Side-chain changes in a minibinder against a MobB domain protein

The target is a Bacillaceae protein containing a molybdopterin-guanine dinucleotide biosynthesis protein B (MobB) domain. The site addressed here is formed by several loops and adjoining helices, which a 70-residue minibinder meets with its strands and a loop.

Target sequence: MAMVRPFVFQVVGYQNSGKTTLSERLIRLLTKEGLKVAAIKHHGHGGKPAVPEGKDSTRHMDAGAIASLVEGDGSLIMHAEQESWELHQQVSLLAELDPDIILIEGHKRAGYPKFVLVRNQGDEELPNQLEQVMAVLYWEAAPQNLHDVPVFPIKSHSMLDELFQIILKKMHR

Starting binder sequence: QLTLPESLEKFLREKRLRFVRGVWEGNRLLVEARDENGEEVYLVVTVTKDGEAKVAIDDDPDEELYRRRR

Predicted structure:
């Protein structure tokens, strides 16, 4: 059975649902298991992502370059600008690093397999509005309106291992 | 004519947000607001089965959904 590389999946939910924390825990687990992981995050407010001052890449971009890449001792920093960045373009860029997995934090309406975080009763319909939901993780009470979707309490000791097994199964299609 | 839920009005006041527009989508109200710096903040207001209005910040919005005309 051939493994499809990279396997691309999302972690989504409304603000303060634990997206970043769960993403970090998943990255740590997957990396410990020997998988190469790359990550994408949607910056959904506050304009452009922060750019460190004083970098050579800043000088290139200020001079009008569309992209600047600075590499040293195995570390790479890239800054690129264009009118819009489609998600598939971002996935394609990271795929050049030959990762086993690309984890996308956000882009909830995209069509990749995803884990959905639910804070409270107000969020319980969110999974039903999204495509390819692999599992739902909840903080308060288990949503009662879901069909054929695994549901886990986010604070369960076995939750992370359950998500890992789901990821492995999807990778070995 | 839009009458804002009391919980939304409280949320806007507490977060220092100015209401710009709202669009109904099923049982939820999609709200565009502005913060004190003029930056866009997107909210989802859901009425639960108990009749409570819950407010979430959508920090990953599909902005077209918030700007549709009815």

All structures and outcomes are computed predictions, with no laboratory measurement behind them. Each variant is made from, and compared with, the best design so far, called the baseline. Mutations are always in the binder, and target residues are identified as such.

The predicted binding call for V55I+I57F+P61D is a large loss. In the baseline, Ile57 on the fourth strand lies against target Gln15 and pairs with it through the backbone, while Val55 and Pro61 only graze the target. The variant cannot be placed reliably, so its contacts are unknown. The larger side chains may disturb the strand pairing, or removing proline may loosen the following loop.

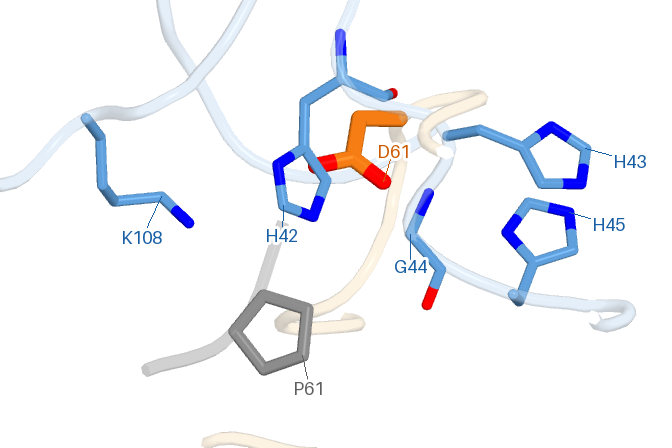
P61D overlaid on the baseline pose near target Gly44 and Lys108, with the old side chain gray, the new one orange and the target blue. Only one of the repeated predictions is pictured each time, with dashes for its possible hydrogen bonds; the text follows the consensus of the predictions, so the two can differ.

Versus the baseline, R28D+I57R+D58Y+D59E is predicted to be a far weaker binder. Beforehand, Arg28 hydrogen-bonds to target Tyr14 and Gln129, and Asp58 and Asp59 form salt bridges with target Lys108 and Lys19, respectively. No dependable pose emerges afterwards. Removing one carboxylate and lengthening its neighbour plausibly spoils the match to these lysines, although the other mutations may contribute.

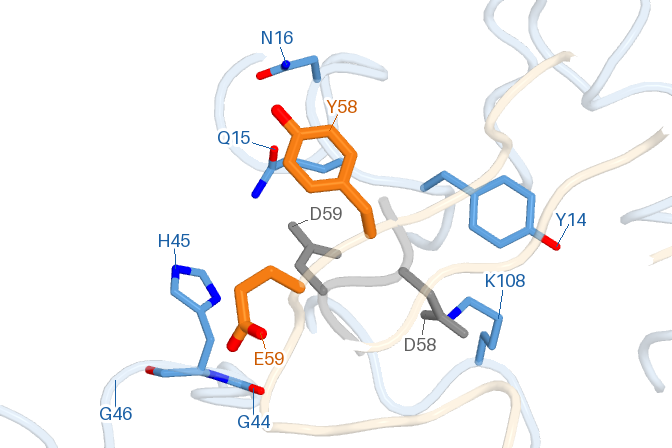
D59E and D58Y overlaid on the baseline pose, with target Tyr14, Gln15 and Lys108.

From what the model says, T48V likely enhances binding. Thr48, on the third strand, rests against target Gln121, and valine keeps that contact. The two side chains are similar in shape, with a methyl replacing a hydroxyl, so a nonpolar surface may better suit the aliphatic part of the glutamine. This variant becomes the baseline.

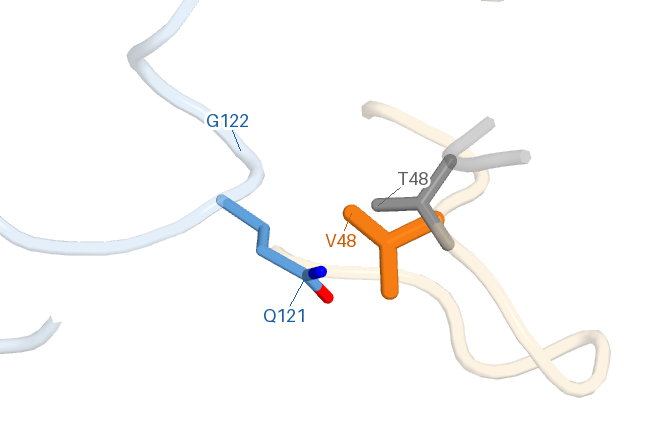
T48V beside target Gln121 and Gly122.

For E39S+V48F+A56W+D60N, the computed call is a large loss. Baseline Asp60 nestles against target His42, Gly106 and His107, hydrogen-bonds to the target backbone at His107 and Lys108, and pairs with the charge of that lysine. Asparagine cannot form the salt bridge, and tryptophan may not fit where Ala56 meets target Tyr14. With no credible complex for the variant, both explanations remain conjecture.

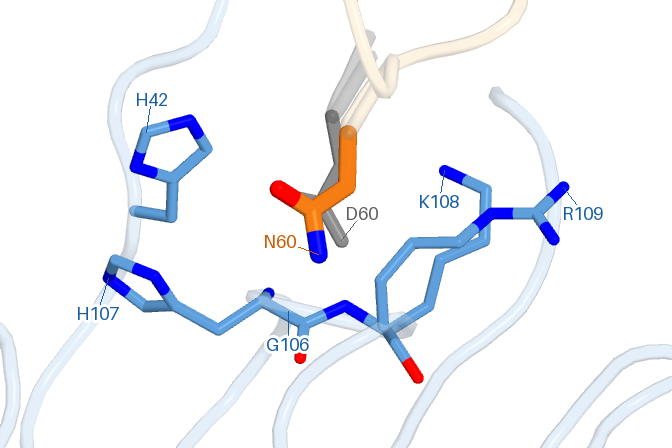
D60N overlaid on the baseline pose, with target His42, Gly106, His107 and Lys108.

Against the baseline, E39H+T46H+P61H+L65W is expected to bind much more weakly. Thr46 touches target Gly122 and hydrogen-bonds to its backbone, whereas the other mutated residues make only glancing contact. The variant has no trustworthy pose. A histidine ring may be too large for so close an approach to the target backbone, but its effect is not isolated.

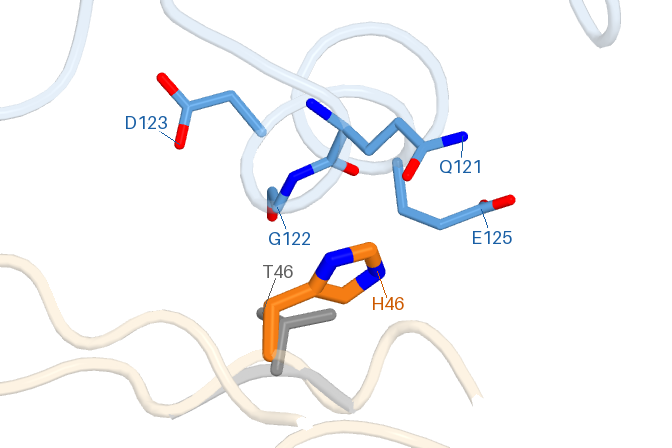
T46H overlaid on the baseline pose, with target Gln121, Gly122 and Asp123.

The model indicates that D58R+D60E+D62T likely diminishes binding sharply. Asp58 and Asp60 both form salt bridges with target Lys108, and Asp62 lies against target Arg109. The mutations reverse, displace and remove these negative charges, respectively, and no clear binding mode remains. This basic patch seems to need an acidic partner.

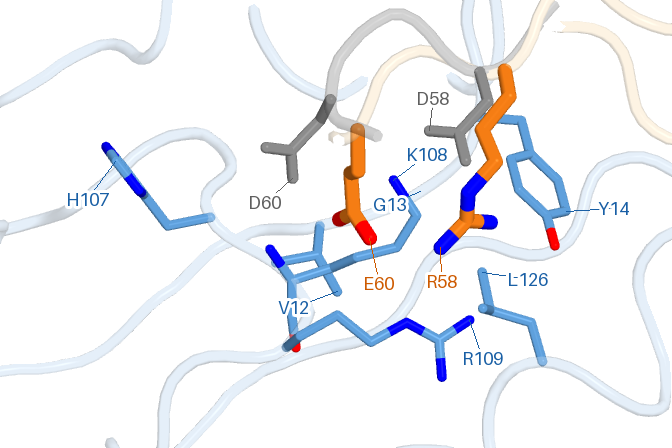
D60E and D58R overlaid on the baseline pose, with target Tyr14, His107, Lys108 and Arg109.

The predicted call for A53I+K54Y+L65R is a gain. Lys54 contacts only target Gly122, whereas Tyr54 spreads across target Asn120, Gln121 and Gly122. Ile53 makes no lasting contact, and Arg65 settles against target Arg109 despite their like charges. Among the shifts elsewhere, the Val55 backbone gains a hydrogen bond to target Arg119, Val48 leaves target Gln121, and Arg28 moves from target Gln129 and Arg109 to target Glu125. The broad aromatic ring is a plausible source of the gain, but it is not tested alone. All three mutations are carried forward.

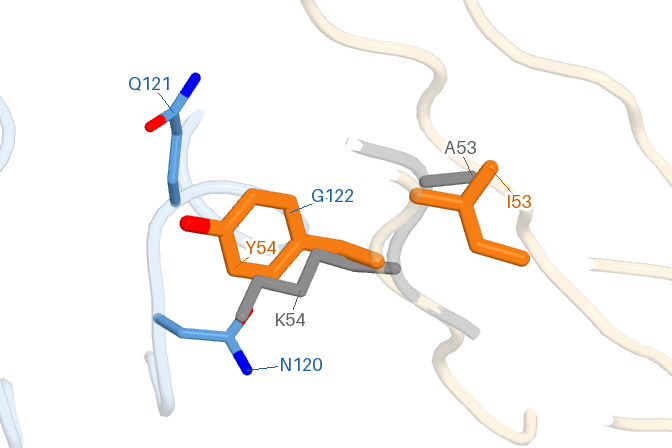
K54Y and A53I with target Asn120, Gln121 and Gly122.

Relative to the new baseline, K10I+K15N+E52K is modelled as an about equally good binder. Positions 10 and 15 in the helix and 52 on the fourth strand have no persistent target contact before or after. The Asp60 backbone loses a hydrogen bond to target Lys108 at no evident cost. The baseline is retained.

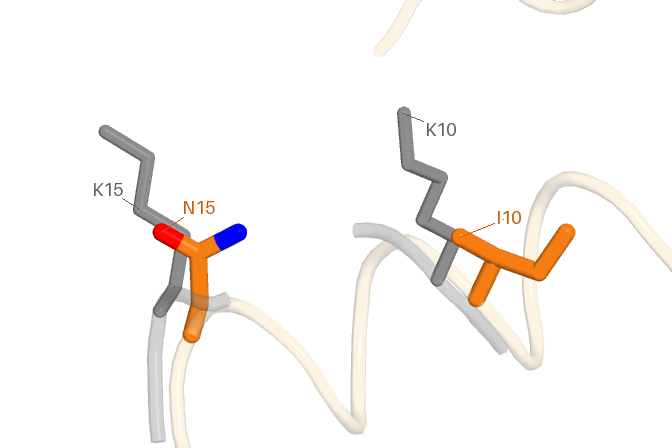
K10I and K15N, with no target residue close enough to be drawn.

According to the model, R28A+E39K+E52K+V55I likely enhances binding. Ala28 gives up the contact with target Glu125, Lys39 now brushes target Gly46 and Gly47, and Lys52 stays clear of the interface. Ile55 only skims target Arg119, losing the backbone hydrogen bond, and the Asp60 backbone bond to target Lys108 also goes. Val48, however, regains target Gln121. These contacts do not readily explain the improvement. All four mutations enter the baseline.

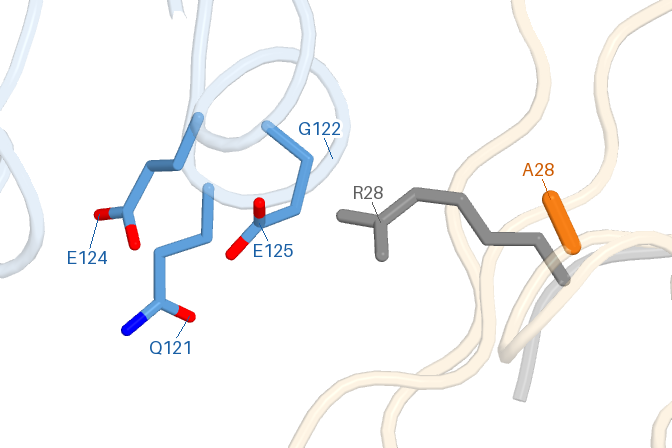
R28A with target Gln121, Gly122, Glu124 and Glu125.

The computed call for the reversion V48T is a loss. Both side chains lie against target Gln121, so the difference again appears to be one of polarity; the hydroxyl may shed water without finding a good partner. Valine is thus preferred in two different backgrounds, and it stays.

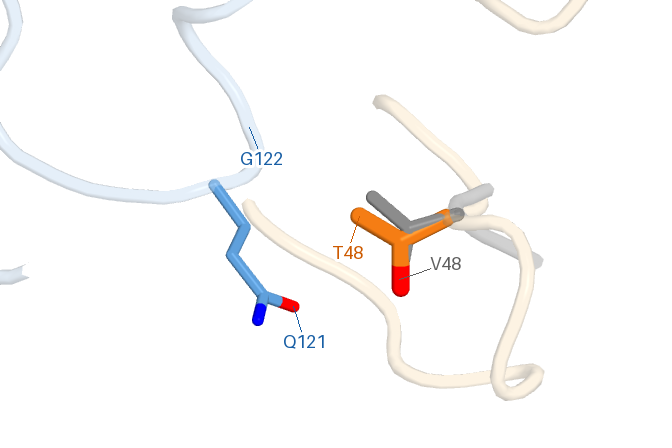
V48T beside target Gln121 and Gly122.

Compared with the baseline, V44L+Y54S+A56I+D60Q is predicted to be far weaker. Val44 and Ala56 both meet target Tyr14, where larger side chains may crowd the ring. Serine removes the aromatic surface of Tyr54, which in this baseline also hydrogen-bonds to target Gln121, and glutamine removes the charge facing target Lys108. The variant finds no convincing placement, and any of these changes could be responsible.

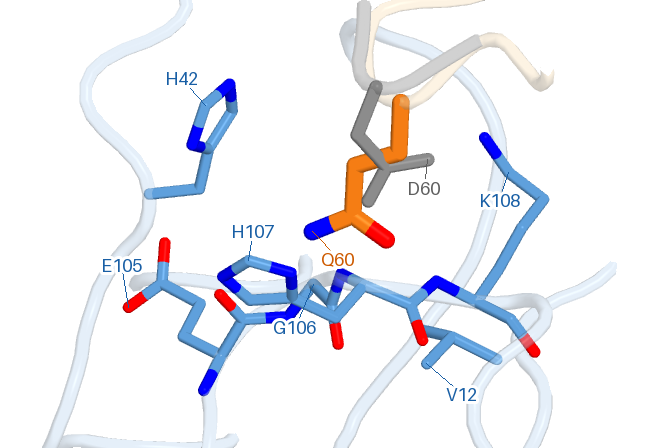
D60Q overlaid on the baseline pose, with target His42, Gly106, His107 and Lys108.

In the model, D35S+I57Y+D60E likely diminishes binding greatly. Position 35 remains out of steady contact, and Tyr57 preserves the packing and backbone pairing of Ile57 with target Gln15. Glu60 still hydrogen-bonds to the target backbone at His107 and Lys108, and adds a bond from its own backbone, but it loses the packing against those residues and the salt bridge. This suggests that the reach of the carboxylate matters as well as its charge, although a cost from Tyr57 cannot be excluded.

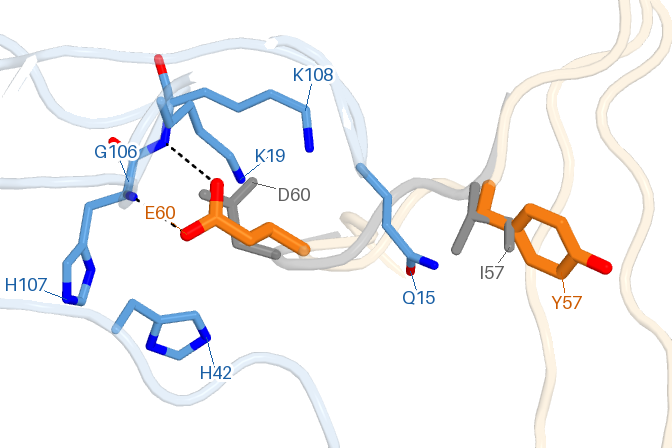
D60E and I57Y with target Gln15, His42, His107 and Lys108.

The predicted call for K10I alone is essentially no change. Neither side chain engages the target steadily from this helical position, which is consistent with the earlier variant containing the same mutation. Lys10 is kept.

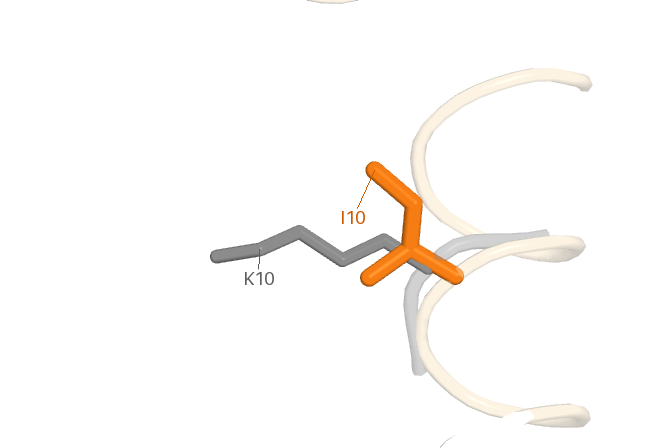
K10I, with no target residue near enough to show.

Versus the baseline, E64R is expected to bind about equally well. This loop residue has no stable target contact as either glutamate or arginine, so the importance of charge in the loop appears to depend on position. The mutation is not adopted.

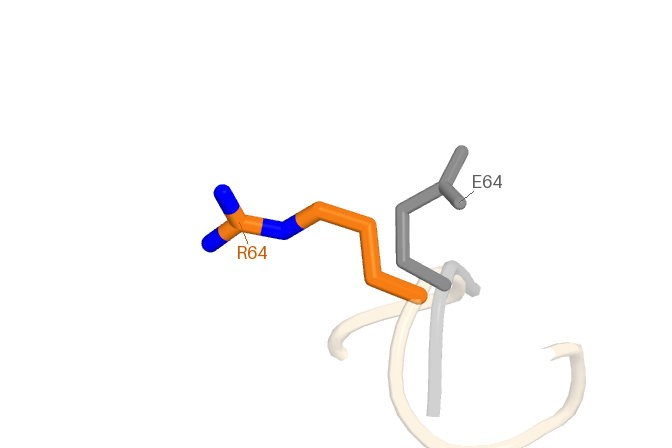
E64R, with no target residue within drawing range.

From the modelling, K39L+T46Q+A56E+D58I likely weakens binding severely. In the baseline, Thr46 bonds to the backbone of target Gly122, Ala56 and Asp58 adjoin target Tyr14, and Asp58 pairs with target Lys108. The variant yields no reliable complex. Glutamate may be too large and polar beside the ring, isoleucine cannot form the salt bridge, and glutamine may overreach the backbone, but these effects cannot be separated.

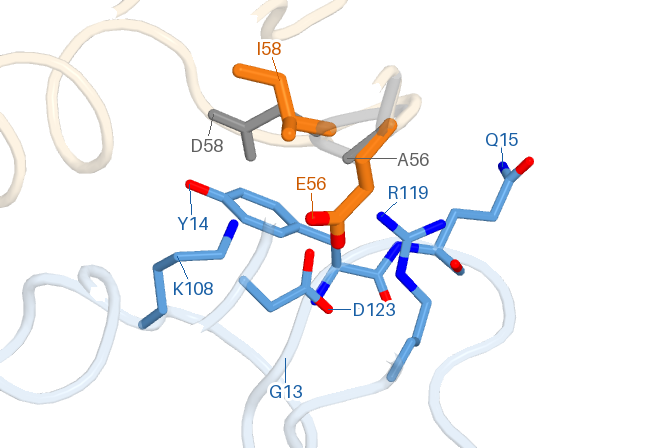
A56E and D58I overlaid on the baseline pose, with target Tyr14, Gln15 and Lys108.

The best design overall carries R28A+E39K+T48V+E52K+A53I+K54Y+V55I+L65R. It is predicted to bind far better than the starting design, and its interface is modelled with confidence.

Final binder sequence: QLTLPESLEKFLREKRLRFVRGVWEGNALLVEARDENGKEVYLVVTVVKDGKIYIAIDDDPDEERYRRRR

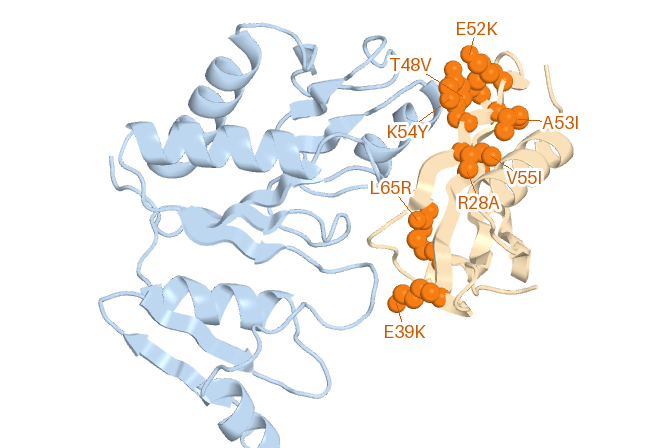
The final complex, with the target pale blue, the binder pale orange and side chains that differ from the start as orange spheres.

The predictions favor a binder that presents short acidic side chains to the target's lysines: Asp59 for target Lys19, and Asp58 and Asp60 for target Lys108, with Asp60 also bonding to the adjacent target backbone. They favor compact nonpolar Val44 and Ala56 against target Tyr14, backbone pairing between Ile57 and target Gln15, and the small hydroxyl side chain of Thr46 at target Gly122. Around target Gln121, the preference is for valine over threonine at position 48, the only gain isolated by a single mutation, and probably for tyrosine at position 54. Positions 10, 15 and 64 appear tolerant. The predictions argue against neutralizing, reversing or lengthening the aspartates at positions 58 to 60, enlarging residues 44, 46, 56 or 57, and replacing Pro61, although each of these cautions rests on variants with several mutations.